Designing a minibinder against a Chloroflexota toxin

How can a small protein grip a surface that asks for several kinds of chemistry at once? This site on a Chloroflexota toxin has a strand edge whose backbone offers hydrogen bonds, aromatic side chains that can be shielded from water, and a charged rim. A binder must accommodate them all in a single pose.

Target sequence: MDVDQEKVAQFLREFKALISTGRDFDFIGRPENNSVFINLGLTWRNFIRELLGLSVVDYCSGPENDRDRPGVVWLFGKEIYGHDIYIKLKIYDLGSQRKAKCISFHEANHPIRYPFRK

Starting binder, 75 residues: MIEVKRKEYRRRPPKSPEAEERLRASIAFNRRMQDQIIEDFENDPDAASVEEYRVRFYADDDDGEYLVLELEITR

Predicted structure:
Amino acid sequence: MDVDQEKVAQFLREFKALISTGRDFDFIGRPENNSVFINLGLTWRNFIRELLGLSVVDYCSGPENDRDRPGVVWLFGKEIYGHDIYIKLKIYDLGSQRKAKCISFHEANHPIRYPFRK
Amino acid sequence: MIEVKRKEYRRRPPKSPEAEERLRASIAFNRRMQDQIIEDFENDPDAASVEEYRVRFYADDDDGEYLVLELEITR
């Protein structure tokens, strides 16, 4: 199914609201994600700023199922310090709360495609 | 004045030494990120507009993702 730009914008607005109000944010500390902080010197503040700066033109693909987990994932890309960073984000429900999750934030192994860039 | 709460979650032992090392490395990294977040709130007066900030850190091993650390900052 084709995803239009408004659906991407709606996801980003909700995701940013969840992380900017300081309520709940989940981070997956796998080696690939951690290496961006260690090897490129990215701080937590700069990491959050990069997420808050995402826009429709950074969209890559999704929504996709998150294997056997509830919720769907949305995939983005962004150049950070000269490196192409693959970003996988999710909004999901835990009881009555909606939560934001960053599943992936690491260097891309393949060129990232951006359907909404000119 | 901020209040900081940290919570660690227990997990059964990993299945292999390699998984155990990955878990330890993940927890160590996540604790470092918690320290950065706390320092940012202590040093940034504009952070005073945030009443409650909660970040959950998950580890990822052969059994999948699971919660290992939680940081809560409250004003």
């Amino acid at each position: 199914m084709d995803v239009d730009q408004e659906k991407v914008a709606q996801f980003l607005r909700e995701f940013k609201a969840l992380i900017s109000t300081g309520r709940d944010f989940d981070f997956i500390g796998r080696p690939e994600n951690n290496s961006v902080f260690i090897n490129l010197g990215l701080t937590w503040r700069n990491f959050i700023r990069e997420l808050l700066g995402l826009s429709v033109v950074d969209y890559c693909s999704g929504p996709e199922n998150d294997r056997d987990r509830p919720g769907v994932v949305w995939l983005f890309g962004k150049e950070i310090y000269g490196h192409d960073i693959y970003i996988k984000l999710k909004i999901y429900d835990l009881g009555s709360q909606r939560k934001a999750k960053c599943i992936s934030f690491h260097e891309a192994n393949h060129p990232i495609r951006y359907p909404f860039r000119k | 004045m901020i209040e900081v709460k940290r919570k660690e979650y227990r997990r059964r032992p990993p299945k292999s030494p390699e998984a155990e090392e990955r878990l330890r490395a993940s927890i160590a990294f996540n604790r470092r990120m918690q320290d950065q977040i706390i320092e940012d709130f202590e040093n940034d007066p504009d952070a005073a507009s945030v009443e409650e900030y909660r970040v959950r850190f998950y580890a990822d091993d052969d059994d999948g993702e699971y919660l290992v650390l939680e940081l809560e900052i409250t004003r």

At the start, the binder's second strand pairs with the target's backbone from Gly22 to Gly29, while its helix lies across the target's Phe37 and Trp44. Each step mutates the binder and compares the variant with the running best, initially the starting design. Every verdict on binding comes from assessing a predicted interface, so structures and outcomes alike are computed, not measured.

1. Problem: Binder Met33 packs against the target's Phe37 and Trp44, and Glu51 grazes its Arg23. What follows from mutating methionine 33 to proline and glutamate 51 to lysine? Solution: The pair is disfavored by the calculation, and no reliable pose emerges. Proline lacks the backbone hydrogen that a helix needs and may distort it, although a lysine near the target's arginine could also contribute.

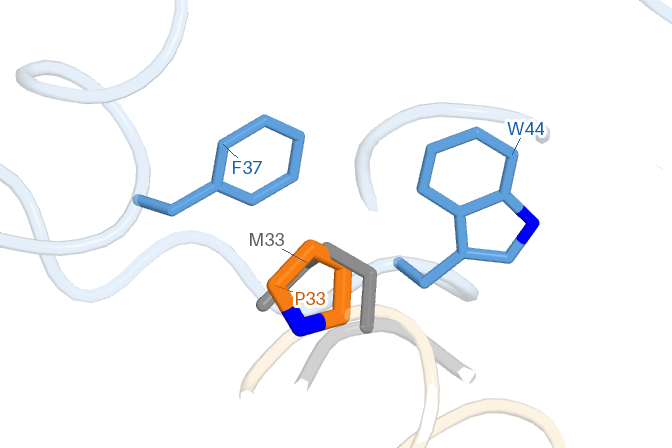
Methionine 33 to proline beside target Phe37 and Trp44, with the old side chain gray, the new one orange and target residues blue. Throughout, dashed lines are the polar contacts of just the one model drawn; some don't hold up in repeat predictions, and the text doesn't count them.

2. Problem: Binder Tyr53 rests on the target's Gly22 and hydrogen-bonds to its Trp44, while Asp60 forms a salt bridge with its Arg30. How do tyrosine 53 to phenylalanine and aspartate 60 to leucine fare? Solution: They give a predicted loss. Both remove polar groups, but with the placement of the binder uncertain, contacts cannot show whether that is the cause.

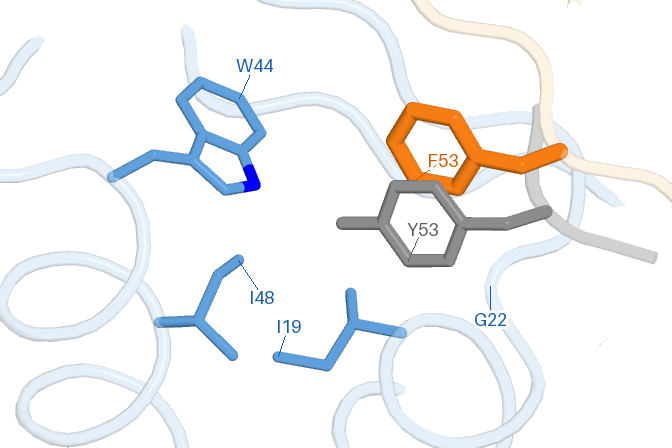
Tyrosine 53 to phenylalanine, with target Ile19, Gly22, Trp44 and Ile48.

3. Problem: Binder Val55 packs on the target's Trp44, and Glu65 touches its Ile28 and pairs with its Arg69 and Lys101. What do valine 55 to isoleucine and glutamate 65 to tryptophan do? Solution: The computed outcome is about the same, so the running best stays. Ile55 additionally reaches the target's Phe25, Trp65 finds no lasting partner, and binder Asp60 loses its salt bridge. Either the extra packing offsets the lost ion pairs, or none of these changes matters much.

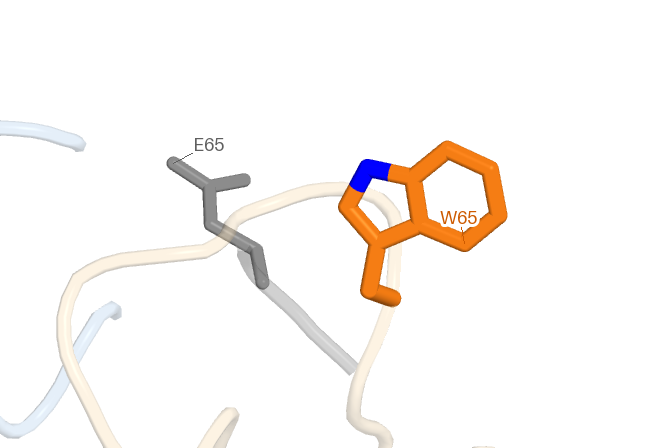
Glutamate 65 to tryptophan, with the old binder laid onto the new pose and no target residue near enough to draw.

4. Problem: Binder Arg56 bonds to the backbone of the target's Phe25 and Phe27 and forms a salt bridge with its Asp24. What if arginine 56 to lysine accompanies tyrosine 53 to serine, at the position touching the target's Gly22 and Trp44? Solution: The calculation is essentially indifferent, and neither is kept. Ser53 gives up the target's Trp44 but hydrogen-bonds to its Gly22 backbone. Lys56 loses the salt bridge and preserves the strand pairing, while binder Asp63 picks up the target's Arg69. The backbone bonds seem to matter more than these particular side-chain bonds.

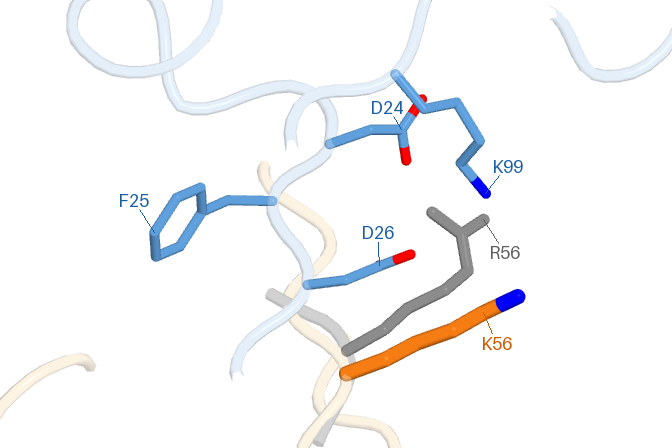
Arginine 56 to lysine, with target Asp24, Phe25, Asp26 and Lys99.

5. Problem: Binder Tyr53 still touches the target's Gly22 and Trp44, whereas Ala59 has no steady partner. What comes of tyrosine 53 to methionine with alanine 59 to valine? Solution: This is a predicted gain, and both mutations enter the running best. Met53 packs on the target's Gly22, and Val59 brushes its Gly29. Binder Asp60 gains a backbone hydrogen bond to that Gly29, and Asp62 takes over the salt bridge to the target's Arg30. Valine suits strands and may help extend the pairing, though its effect cannot be separated from methionine's.

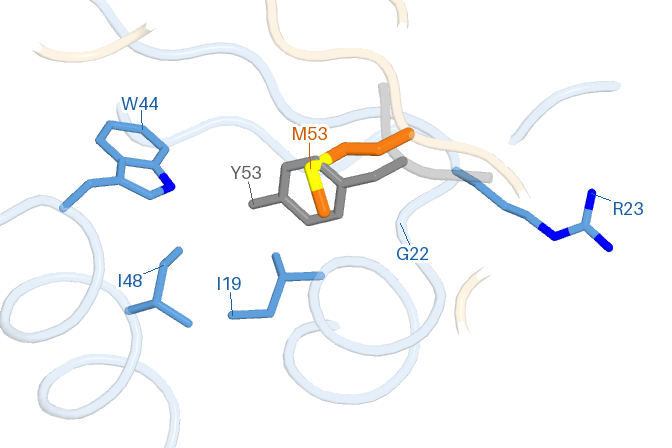
Tyrosine 53 to methionine, with target Ile19, Gly22, Arg23, Trp44 and Ile48.

6. Problem: Binder Ser26 lightly touches the target's Gly29, Pro31 and Asn34, and Met53 covers its Gly22. How does the complex respond to serine 26 to arginine and methionine 53 to aspartate? Solution: The pair is strongly disfavored by the calculation, which finds no dependable pose. Arginine may crowd a spot occupied by a small residue, and aspartate may be costly to strip of water where methionine packs.

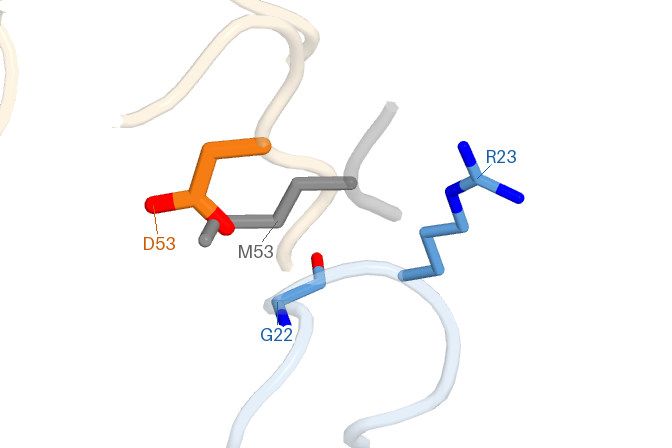
Methionine 53 to aspartate, with target Gly22 and Arg23.

7. Problem: Binder Met53 lies on the target's Gly22, and Asp62 pairs with its Arg30 and Arg69. What is the effect of methionine 53 to isoleucine and aspartate 62 to glycine? Solution: A large predicted loss results. Ile53 still packs on the target's Gly22, but Gly62 has no partner. Binder Asp60 also loses its backbone bond to the target's Gly29, and Arg54 its salt bridge to the target's Asp24. An uncharged, more flexible loop may loosen the end of the strand, although isoleucine could share the blame.

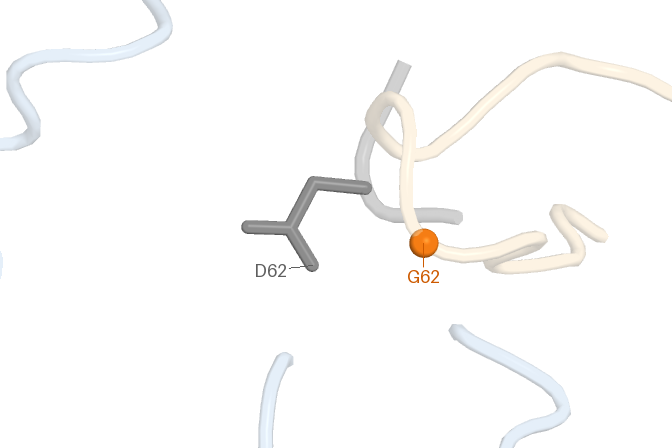
Aspartate 62 to glycine, with the old binder laid onto the new pose and no target residue near enough to draw.

8. Problem: Binder Asn30 skims the target's Phe27, Gly29 and Asn34, while Asp46 makes no steady contact. What about asparagine 30 to aspartate and aspartate 46 to asparagine? Solution: The exchange is computed to be unfavorable. Asp30 stays near the target's Gly29 and Asn34. The salt bridges reshuffle, with binder Asp60 and Glu65 gaining partners as Asp62 and Asp63 lose them. A charge at position 30 may sit poorly against neutral neighbors, but the contacts do not settle this.

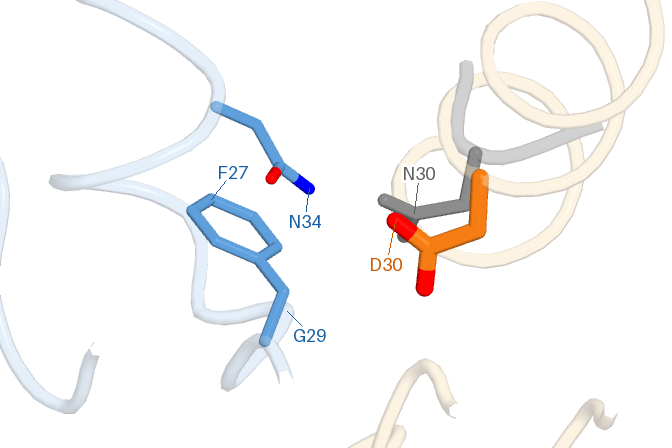
Asparagine 30 to aspartate, with target Phe27, Gly29 and Asn34.

9. Problem: Binder Tyr58 packs on the target's Asp26 and Ile28 and hydrogen-bonds to that aspartate, while Val59 brushes its Gly29. What happens with tyrosine 58 to glutamine and valine 59 to alanine? Solution: They are predicted to destabilize the complex greatly. Gln58 retains its backbone bonds and Ile28 contact but leaves the target's Asp26, and Ala59 still grazes Gly29. Binder Asp60's backbone bond and Asp62's bridge to the target's Arg30 vanish. Both features arrive with Val59 in step 5, which suggests that valine supports them, though the missing ring may matter too.

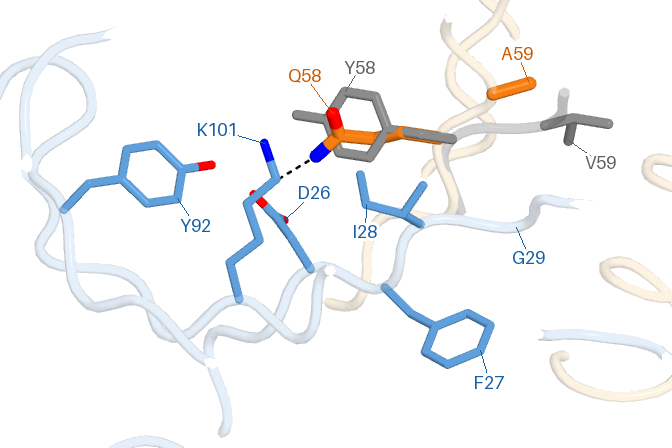
Tyrosine 58 to glutamine and valine 59 to alanine, with target Asp26, Phe27, Ile28, Gly29, Tyr92 and Lys101.

10. Problem: Binder Glu52 sits lightly against the target's Thr21, Gly22 and Arg23, and Arg56 now forms a salt bridge with its Asp26. Where do glutamate 52 to valine and arginine 56 to tryptophan lead? Solution: They lead to a large predicted loss, with no trustworthy pose. Since lysine is tolerated at position 56 in step 4, a slender positive side chain may suit these target aspartates better than a bulky ring. Valine's share is unknown.

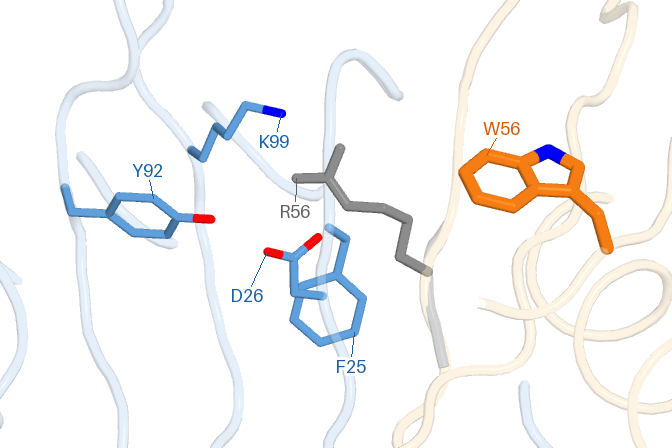
Arginine 56 to tryptophan, with the variant laid onto the earlier design's pose beside target Phe25, Asp26, Tyr92 and Lys99.

11. Problem: Binder Glu39 has no regular target contact, and Asp60 bonds through its backbone to the target's Gly29. How are glutamate 39 to aspartate and aspartate 60 to serine received? Solution: The pair is favored by the calculation and joins the running best. Ser60 preserves the backbone bond, and Asp39 remains unengaged. The contacts do not explain the gain: binder Tyr58 loses a hydrogen bond, Asp63 loses a salt bridge, and Asp62 approaches the like charge of the target's Glu32.

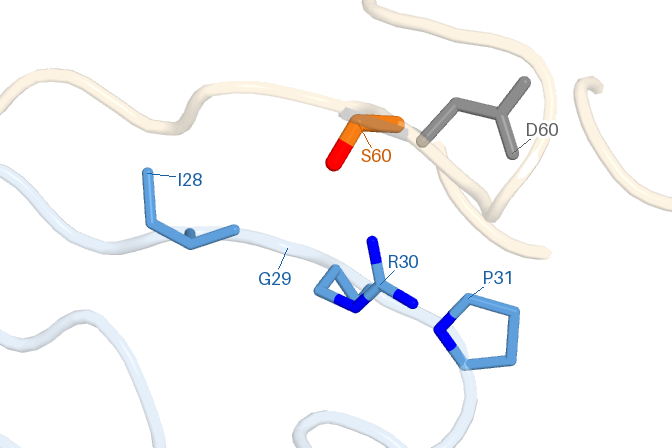
Aspartate 60 to serine, with target Ile28, Gly29, Arg30 and Pro31.

12. Problem: Binder Val59 just reaches the target's Gly29, and Asp61 packs on its Pro31. What results from valine 59 to phenylalanine and aspartate 61 to glutamine? Solution: The variant is computed to be highly unfavorable, and the pose shifts. Phe59 presses on the target's Gly29, Gln61 loses contact, and binder Ser60's backbone bond disappears. The ring may push the strands apart, or the loss of Asp61's contact may release them.

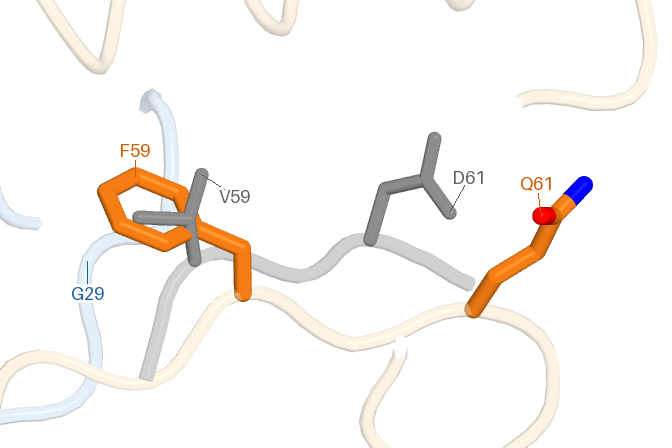
Aspartate 61 to glutamine and valine 59 to phenylalanine near target Gly29, with the old binder laid onto the new pose.

13. Problem: Binder Ser26 and Asn30 both graze the target's Asn34, and Asn30 also its Phe27 and Gly29. What do serine 26 to arginine and asparagine 30 to glutamine bring? Solution: The calculation disfavors them heavily. Arg26 packs on the target's Pro31 and hydrogen-bonds to its Gly29 backbone, and Gln30 bonds to its Asn34. However, binder Ser60 loses its own bond to that Gly29. The longer helix side chains may gain their contacts at the expense of strand pairing.

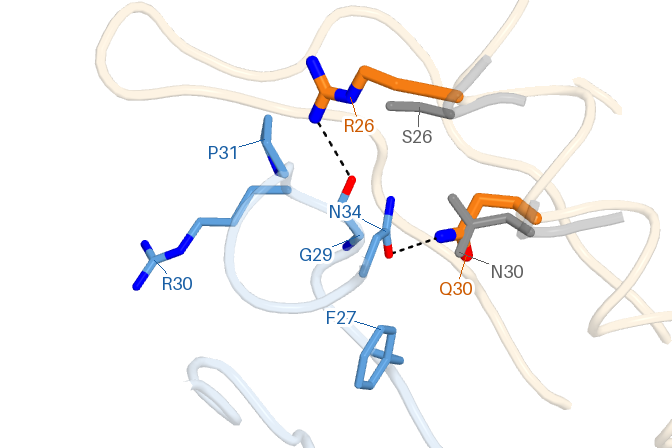
Asparagine 30 to glutamine and serine 26 to arginine, with target Phe27, Gly29, Arg30, Pro31 and Asn34.

14. Problem: Binder Met33 and Val55 both pack on the target's Trp44, and Met33 on its Phe37 as well. How does methionine 33 to glutamate with valine 55 to isoleucine turn out? Solution: The predicted loss is large. Ile55 keeps its packing, but Glu33 hardly meets either ring, and binder Gln36 loses its hydrogen bond to the target's Trp44 backbone. Isoleucine appears tolerated in step 3, so a charge against this aromatic patch is the likelier cause.

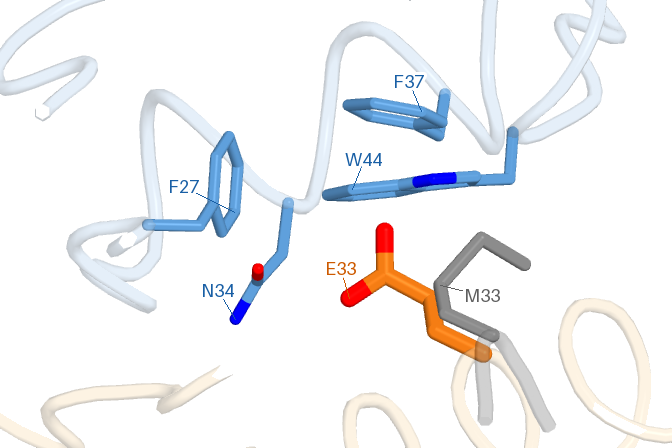
Methionine 33 to glutamate, with target Phe27, Asn34, Phe37 and Trp44.

15. Problem: Binder Phe29 covers the target's Asn34, Phe37 and Ile38, while Arg54 bonds to the backbone of its Arg23 and Phe25 and pairs with its Asp24. What follows from phenylalanine 29 to lysine and arginine 54 to serine? Solution: Together they are predicted to destabilize the complex severely. Lys29 holds only the target's Ile38. Ser54 trades the salt bridge for a hydrogen bond and loses the backbone link to the target's Arg23. Thinner hydrophobic packing and shorter strand pairing are both plausible causes.

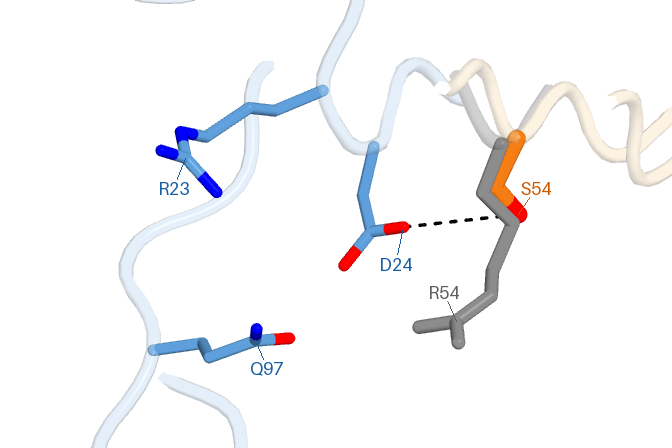
Arginine 54 to serine, with target Arg23, Asp24 and Gln97.

16. Problem: Binder Asn30 makes glancing contact with the target's Phe27, Gly29 and Asn34, and Ala47 has no steady partner. What do asparagine 30 to alanine and alanine 47 to tyrosine yield? Solution: The pair is computed to be favorable, and both are carried forward. Ala30 makes no lasting contact, Tyr47 brushes the target's Ile48, and binder Arg56 gains packing on its Asp26. Alanine may steady the helix and leave room, consistent with steps 8 and 13, but the contacts change too little to assign credit.

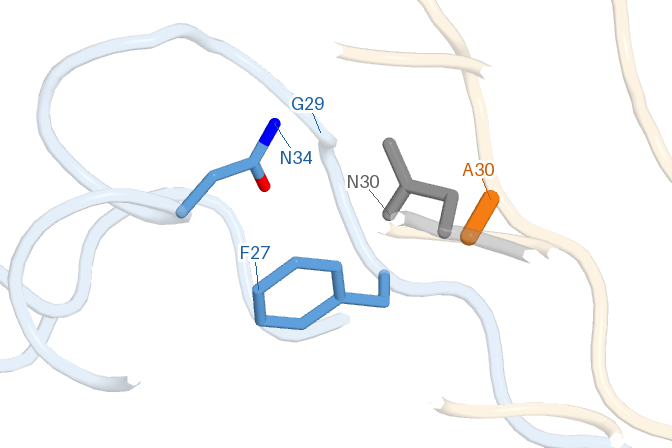
Asparagine 30 to alanine, with target Phe27, Gly29 and Asn34.

17. Problem: Neither binder Lys7 nor Ser49 holds a steady contact with the target. How do lysine 7 to arginine and serine 49 to glycine compare? Solution: The prediction is about unchanged, and the running best stands. Both positions remain unengaged, which probably explains the result, although binder Tyr58 regains its hydrogen bond to the target's Asp26.

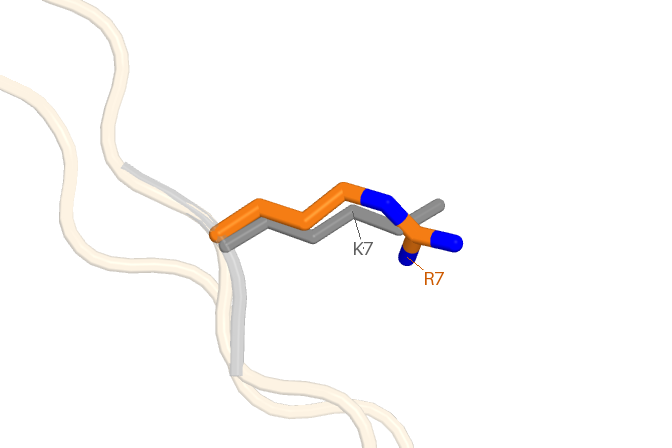
Lysine 7 to arginine, with no target residue near enough to draw.

The overall best is the design from step 16, which carries Ala30, Asp39, Tyr47, Met53, Val59 and Ser60. The calculation favors it strongly over the start and models its interface with confidence.

Final binder: MIEVKRKEYRRRPPKSPEAEERLRASIAFARRMQDQIIDDFENDPDYASVEEMRVRFYVSDDDGEYLVLELEITR

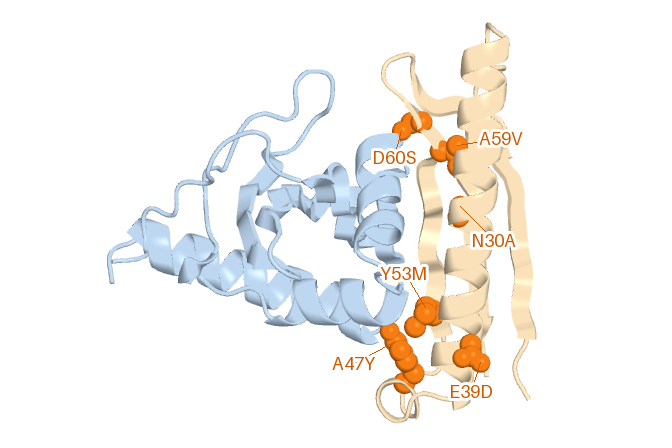
The whole final complex, with the target pale blue, the binder pale orange and the side chains that differ from the start as orange spheres.

What does this target want? The predictions favor a binder strand that pairs through positions 54, 56, 58 and 60 with the target's backbone from Gly22 to Gly29. The bond from position 60 is lost in several of the most disfavored variants. Along this strand, the favored design has methionine at 53, positive side chains at 54 and 56 facing the target's Asp24 and Asp26, tyrosine at 58 over its Ile28, valine at 59 and serine at 60.

The predictions also favor hydrophobic side chains at binder positions 29, 33, 37, 55 and 57, covering the target's Phe27, Phe37 and Trp44, with Gln36 bonding to the Trp44 backbone. Small residues at 26 and 30 appear to leave useful room. At the rim, binder Asp40, Asp44, Asp46, Asp62 and Glu65 meet the target's Arg45, Arg49, Arg30 and Arg69, though some rim salt bridges come and go with little predicted effect.

The disfavored variants suggest avoiding proline in the binder's helix, charges against the aromatic patch, long side chains at 26 and 30, bulky rings at 56 and 59, and glycine at 62. Because every step changes a pair of residues, these preferences for single positions remain inferences.